The target is 50S ribosomal protein L6: MVENLVTGVTQGFKKELDITGVGYRANMQGNTLRLALGYSHDVSYEQPAGIKITTPSARNDVIVIEGNDAQQVGQVAAEIREFRGPEPYKGKGVRYRGEFIFRKEGKKK

The starting binder is a nanobody, numbered sequentially along its chain: QVQLQESGGGLVQPGGSLRLSCAASGTDLSIHMVGWYRQAPGKERELVASISSEGNKAYAESVEGRFTISRDNVKNTLYLQMNSLKPEDTAMYYCRDADTDSWGQGTQVTVSS

Folding the sequences together gives this model.
Amino acid sequence: MVENLVTGVTQGFKKELDITGVGYRANMQGNTLRLALGYSHDVSYEQPAGIKITTPSARNDVIVIEGNDAQQVGQVAAEIREFRGPEPYKGKGVRYRGEFIFRKEGKKK
Amino acid sequence: QVQLQESGGGLVQPGGSLRLSCAASGTDLSIHMVGWYRQAPGKERELVASISSEGNKAYAESVEGRFTISRDNVKNTLYLQMNSLKPEDTAMYYCRDADTDSWGQGTQVTVSS
């Protein structure tokens, strides 16, 4: 009789964010995520303990959030997306990778 | 029913200080992402500062080191301490609870020499 020893493997958790918009970008400067999101100023976000943020794209249009606590990873991703979520009219903003954005036609208030 | 009420705005000289308050009811700010936005005439509303349920903070670079966001969980109130105010800080300031997508009515801050 063959007995398999199954060891539970806890893998790290990952969320990826895409940035859309002319001049919109993000990069890490030390422990600080710096985001240009079309405001009159950049946004600075300090990397939380237990979270690793990277910006691997040469265009600085991707943010990767990793950690060993899925809830924390999801929460950090949601926090960053909230700085400028996707706009229905033009689709600019920070979105989860693969997120569908319905774009409205016509004037946006 | 969620209600957010800002207060503490006013007219102040450059270099002065103000403390904005946002009293909340119908929601628990301690477990939500909350923040301050501002809108100057002719401009879009922009993020000034935010604080997450975990206490993670973000600031606009133009206010970093001058403004401090904080939250009093006992009073269910969000604060923005604004120091070294400049004329470019003139705007209507709004409190937001991102989890409920709720906004306050705003409080005017005017920095004029």

Every structure and binding outcome here is predicted, and none has been measured.

## Mutant 1: Ala58 to Phe

Ala58, in the binder's CDR2, rests its methyl group against target Tyr45 and Phe83. Set beside the starting sequence, our first working design, the Phe mutant is predicted to bind far more weakly. No reliable pose emerges, probably because the ring needs more room than this site offers.

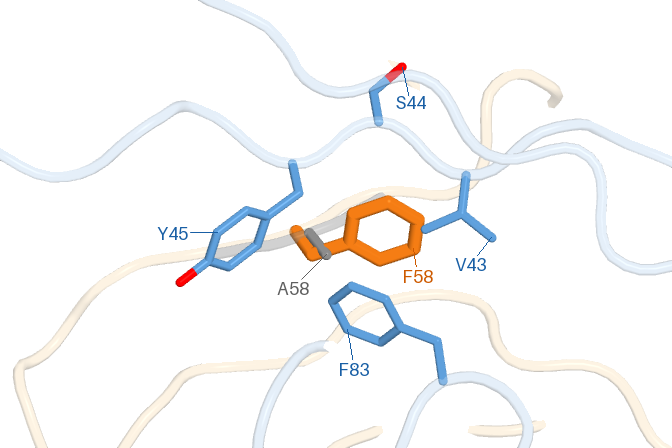
Ala58 (gray) to Phe (orange), overlaid on the earlier pose, with target Val43, Ser44, Tyr45 and Phe83 in blue. Throughout, dashed lines are the polar contacts of just the one model drawn; some don't hold up in repeat predictions, and the text doesn't count them.

## Mutant 2: Ser52 to Glu

Ser52, also in CDR2, lies against Glu79 on a target helix and hydrogen-bonds to it. Judged against the working design, Glu confers greatly diminished predicted binding. The binder cannot be placed with confidence. Added bulk is a likely cause, perhaps worsened by bringing two carboxylates together.

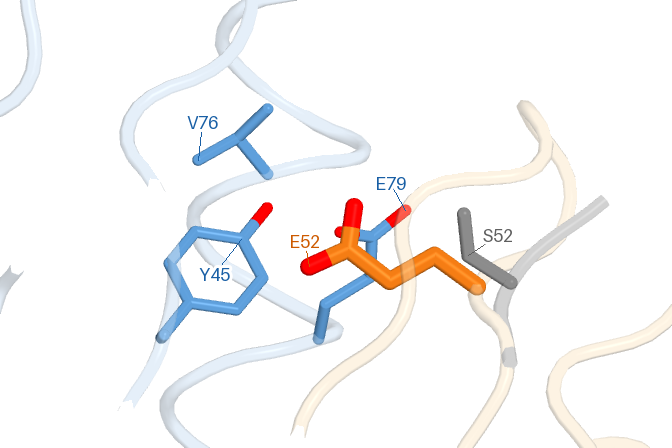
Ser52 to Glu, overlaid on the earlier pose, with target Tyr45, Val76 and Glu79.

## Mutant 3: Ser52 to Thr

Thr keeps a hydroxyl, like the serine that bonds to target Glu79, and adds a methyl group. Modeling suggests that the binder loses much of its affinity. The pose is again uncertain, so even a small branch may crowd this position.

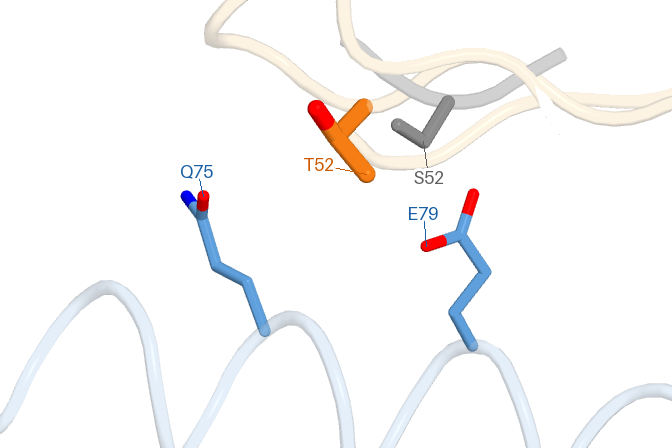
Ser52 to Thr, with target Gln75 and Glu79.

## Mutant 4: Glu54 to Gln

Glu54, in CDR2, makes no lasting contact with the target. Compared with the working design, the Gln mutant is predicted to bind more tightly. Gln54 settles against target Gln75, and removing a negative charge plausibly eases the approach to a helix bearing Glu79 and Glu82. We carry this mutation forward.

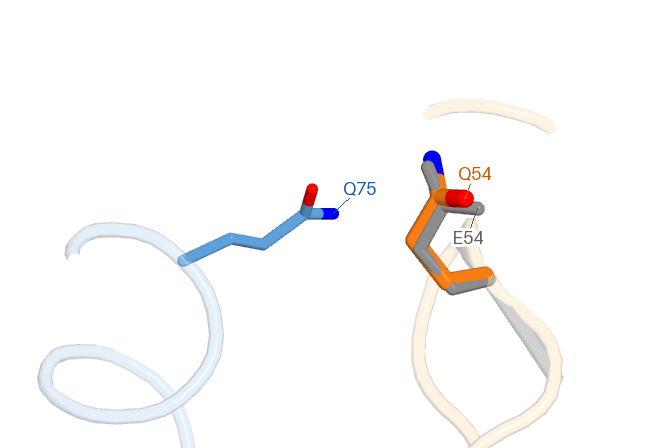
Glu54 to Gln, with target Gln75.

## Mutant 5: Ser53 to Tyr

Next door in CDR2, Ser53 only grazes target Gln75. Relative to the working design, Tyr sharply diminishes predicted binding. The ring does pack against Gln75, so the contacts do not explain the loss. More contact need not mean a better design.

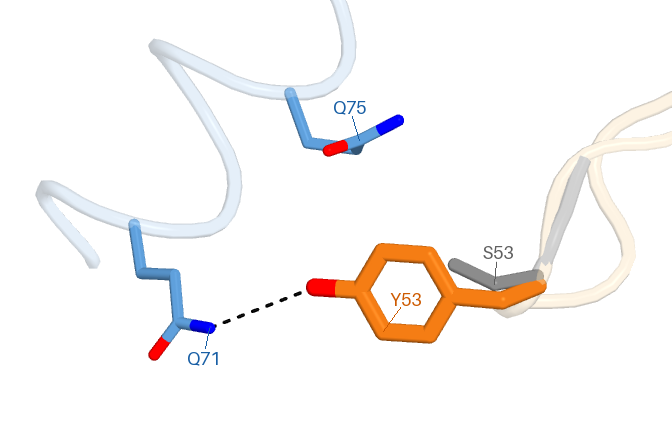
Ser53 to Tyr, with target Gln71 and Gln75.

## Mutant 6: Asn56 to Asp

Asn56, in CDR2, leans on target Tyr45 and Pro48 and hydrogen-bonds to target Glu79. Modeling suggests a large loss of affinity with Asp, and no dependable pose results. Asp has nearly the same shape, but replaces the amide's hydrogen-bond donor with a charge that probably repels Glu79.

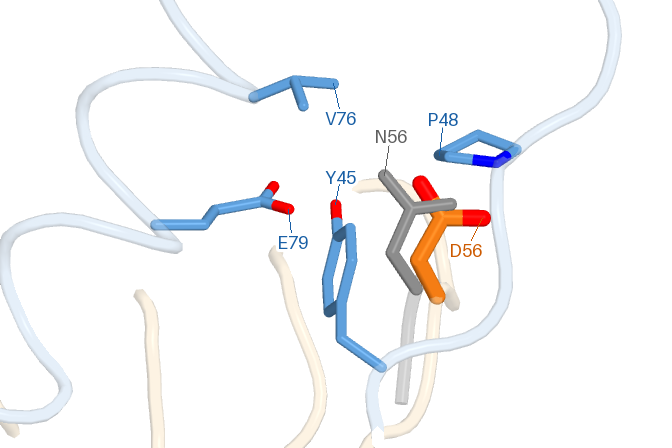
Asn56 to Asp, overlaid on the earlier pose, with target Tyr45, Pro48, Val76 and Glu79.

## Mutant 7: Met33 to Phe

Met33, in CDR1, lies across target Glu79, Glu82 and Phe83. Against the working design, the Phe mutant is expected to bind far more weakly. It touches the same three residues, so the contacts leave the reason open. A rigid ring may fit the helix less comfortably than an aliphatic chain.

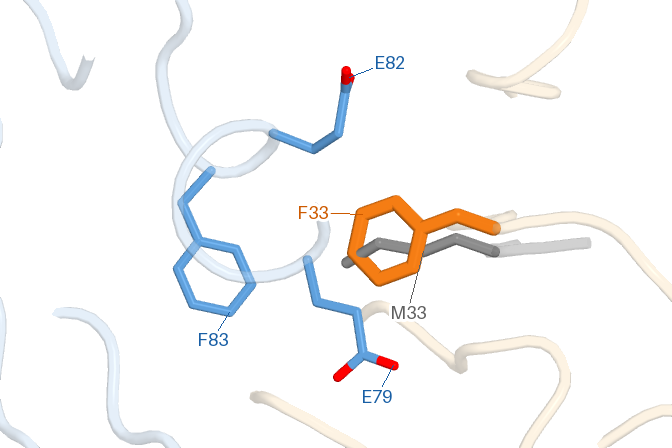
Met33 to Phe, with target Glu79, Glu82 and Phe83.

## Mutant 8: Ala58 to Val

Val adds two methyl groups where Ala58 meets target Tyr45 and Phe83. Judged against the working design, it confers diminished predicted binding. The binder adopts a different pose, with Val58 on target Tyr39 and Val43. This suggests that the original site cannot take even a modest enlargement.

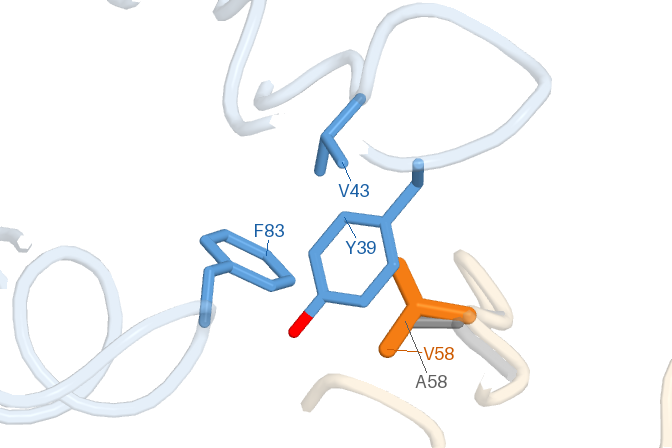
Ala58 to Val, with the old binder overlaid on the new pose beside target Tyr39, Val43 and Phe83.

## Mutant 9: Met33 to Ile

Ile puts a shorter, branched hydrophobic chain where Met33 touches target Glu79, Glu82 and Phe83. Modeling suggests that the binder gains affinity. Ile33 contacts target Ala78, Glu79 and Glu82, while binder Leu47 regains a contact with target Tyr39. The compact chain may sit better on Ala78 and the nonpolar stems of the glutamates. Ile33 joins Gln54 in the working design.

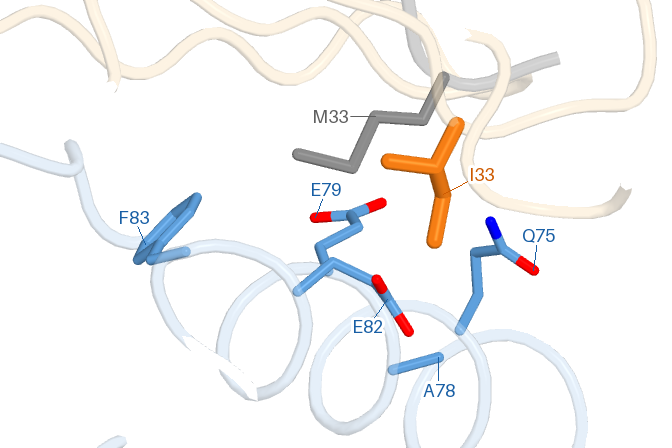
Met33 to Ile, with target Gln75, Ala78, Glu79, Glu82 and Phe83.

## Mutant 10: Ala58 to Pro

Ala58 touches target Tyr45 and Phe83, and its neighbor, binder Tyr59, forms a backbone hydrogen bond with Ser44 on a target strand. Beside the working design, the Pro mutant is predicted to bind much more weakly. There is no convincing pose. Proline adds bulk and restricts the backbone, which could disturb that pairing.

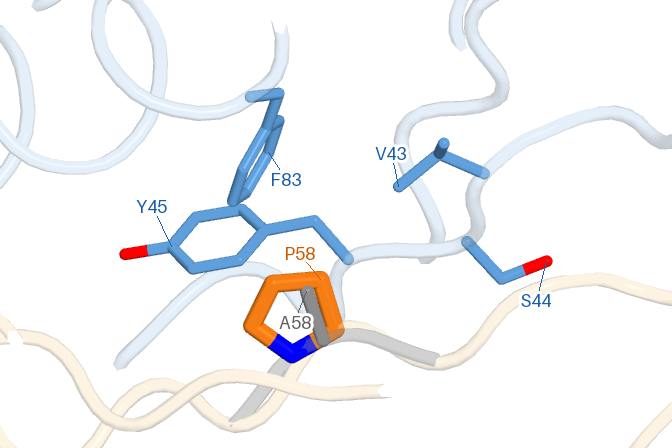
Ala58 to Pro, overlaid on the earlier pose, with target Val43, Ser44, Tyr45 and Phe83.

## Mutant 11: Ser50 to Arg

Ser50, in CDR2, just brushes target Phe83. Relative to the working design, Arg greatly reduces predicted binding. The complex has no clear arrangement, perhaps because a long, charged chain cannot be accommodated beside this aromatic residue.

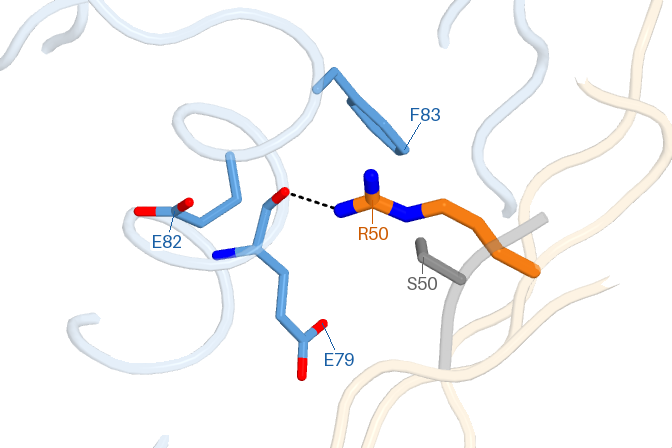
Ser50 to Arg, with target Glu79, Glu82 and Phe83.

## Mutant 12: Ser52 to Leu

Leu replaces the serine bonded to target Glu79 with a larger, nonpolar residue. Modeling suggests a steep fall in affinity, with no trustworthy pose. Acidic, polar and nonpolar replacements have now fared alike, pointing to size as their shared problem.

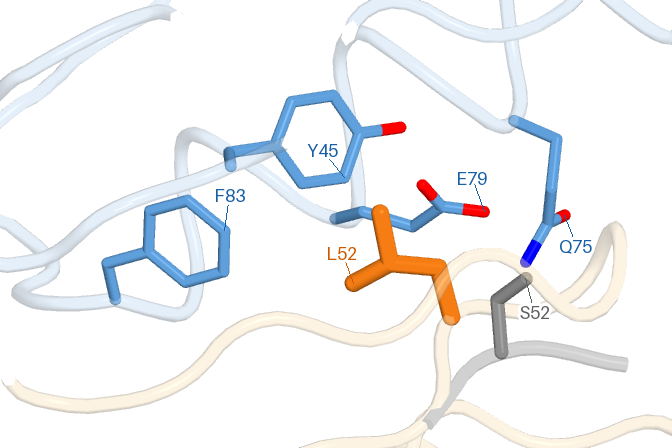
Ser52 to Leu, overlaid on the earlier pose, with target Tyr45, Gln75, Glu79 and Phe83.

## Mutant 13: Ser50 to Gly

Gly removes the side chain that lightly touches target Phe83. Compared with the working design, this mutant is expected to bind far more weakly. Gly50 has no persistent target contact, but losing so faint a touch hardly explains the result. Serine may help the binder hold its own shape.

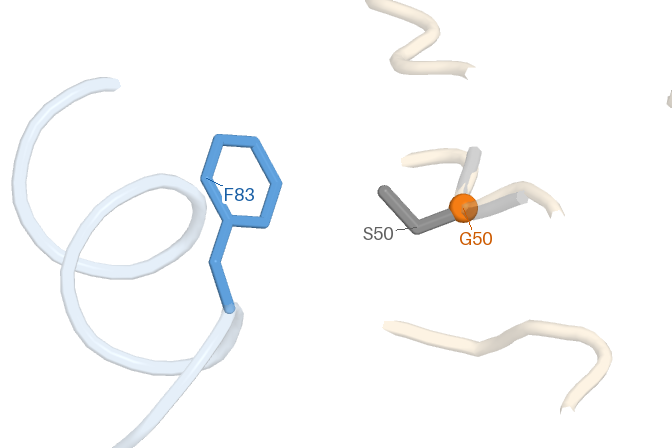
Ser50 to Gly, with target Phe83.

## Mutant 14: Ile33 to Asn

Asn brings a polar amide to where Ile33 covers target Ala78, Glu79 and Glu82. Judged against the working design, it confers much poorer predicted binding. Asn33 only skims Glu79, binder Leu47 loses target Tyr39, and binder Ala98 loses target Glu82. Hydrophobic packing here seems to help seat the wider interface.

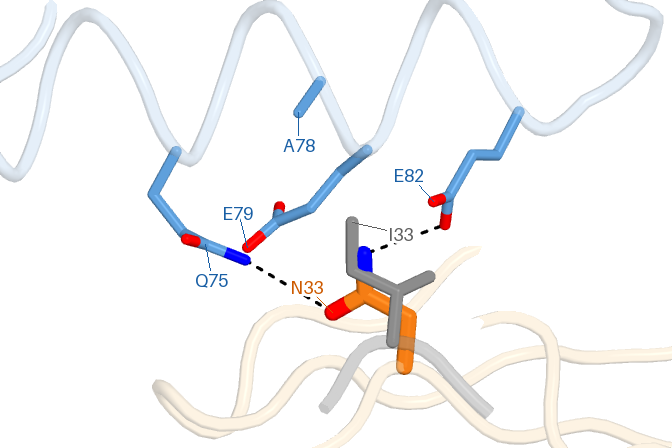
Ile33 to Asn, with target Gln75, Ala78, Glu79 and Glu82.

## Mutant 15: Asn56 to Asp

This mutation returns with Ile33 in place, while Asn56 still touches target Tyr45 and Pro48 and bonds to target Glu79. Modeling again suggests a large loss of affinity, and the pose is unresolved. The change in CDR1 apparently cannot offset the likely repulsion from Glu79.

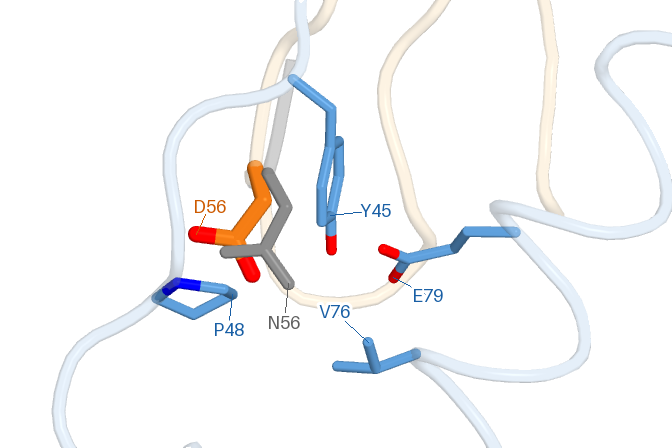
Asn56 to Asp, overlaid on the earlier pose, with target Tyr45, Pro48, Val76 and Glu79.

## Mutant 16: Ser52 to Gly

Gly deletes the side chain that rests on target Glu79, hydroxyl included. Against the working design, this mutant is predicted to bind more tightly. Gly52 makes only glancing contact with target Gln75 and Glu79, and binder Glu46 recovers its packing against target Ser40. Relief of crowding may be worth more than the lost hydrogen bond. We keep Gly52.

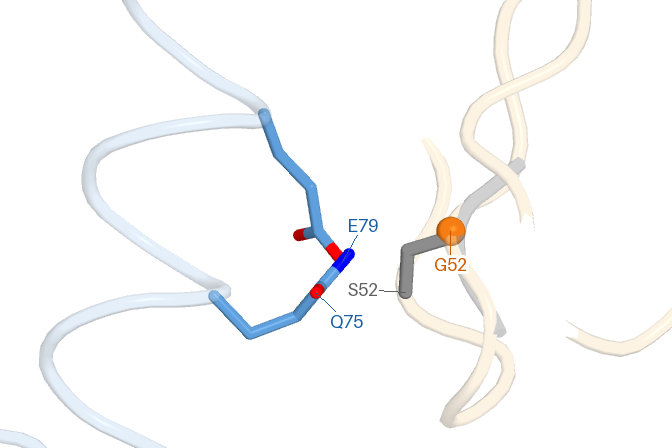
Ser52 to Gly, with target Gln75 and Glu79.

## Mutant 17: Ile33 to Phe

With Gly52 present, Phe replaces the Ile that contacts target Ala78, Glu79 and Glu82. Relative to the working design, it diminishes predicted binding. Phe33 meets target Glu79, Glu82 and Phe83, and contacts shift elsewhere. Binder Glu44 gains packing against target Tyr39, while the binder's Ser53 backbone and Gln54 gain hydrogen bonds to target Glu79 and Gln72, respectively. However, binder Glu46, Leu47 and Asn56 lose their respective packing against target Ser40, Tyr39 and Tyr45. The ring seems to gain helix contacts at the expense of the adjoining loop and strand.

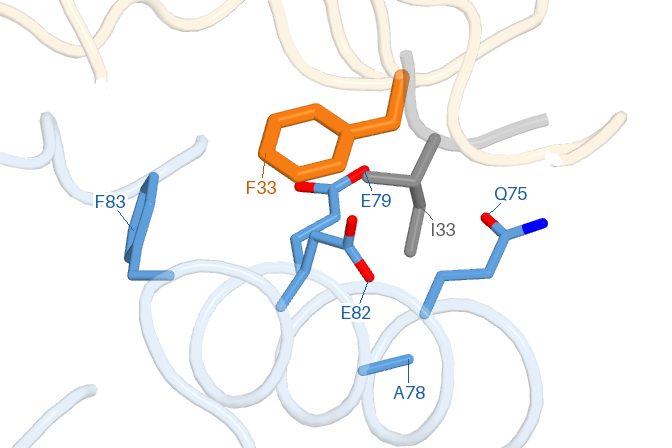
Ile33 to Phe, with target Gln75, Ala78, Glu79, Glu82 and Phe83.

## Mutant 18: Gln54 to Asp

In the working design, Gln54 now scarcely reaches target Gln72. Modeling suggests that, with Asp, the binder loses much of its affinity. No reliable pose is found. Gln has outperformed both acidic residues here, so charge probably matters more than direct contact.

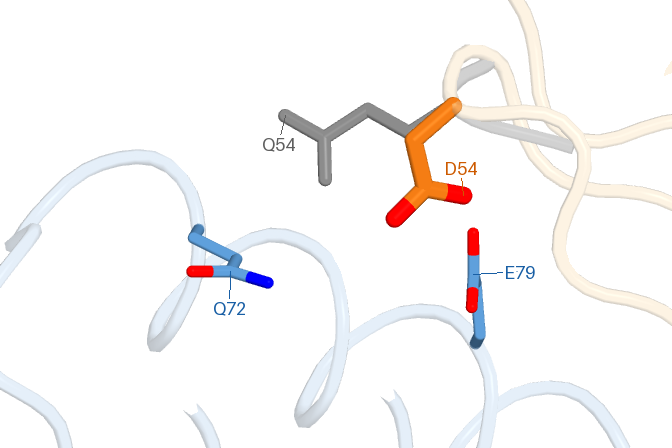
Gln54 to Asp, with target Gln72 and Glu79.

## What the target wants

The best design combines Met33 to Ile, Ser52 to Gly and Glu54 to Gln. It is predicted to bind far better than the start, with a confidently modeled interface.

Its sequence is: QVQLQESGGGLVQPGGSLRLSCAASGTDLSIHIVGWYRQAPGKERELVASIGSQGNKAYAESVEGRFTISRDNVKNTLYLQMNSLKPEDTAMYYCRDADTDSWGQGTQVTVSS

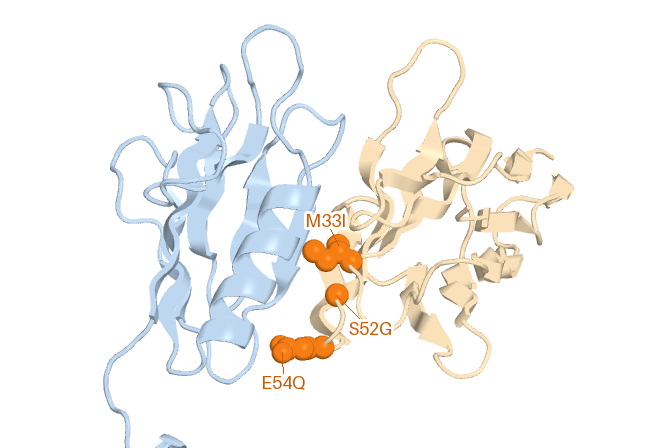
The final complex, with the target pale blue, the binder pale orange and the side chains that differ from the start as orange spheres.

Much of the modeled interface rests on binder residues whose alternatives remain untested. Glu46 hydrogen-bonds to target Ser40 and His41, and Leu47 nestles against target Tyr39, Val43 and Phe83. Binder Tyr59 and Glu61 pair backbones with target Ser44 and Asp42, and binder Tyr37 bonds to the backbone of target Glu82. Salt bridges join binder Glu44, Glu61 and Arg96 to target Arg84, Arg34 and Glu82, respectively.

Facing the target's acidic helix, the predictions favor a compact aliphatic Ile at binder position 33, Gly at 52, neutral Gln at 54 and a hydrogen-bond-donating Asn at 56. They also favor keeping Ser at 50 and 53, and a small Ala at 58 against target Tyr45 and Phe83. They disfavor negative charge at 52, 54 and 56, an aromatic ring or polar amide at 33, loss of the side chain at 50, and added bulk at 50, 52, 53 and 58.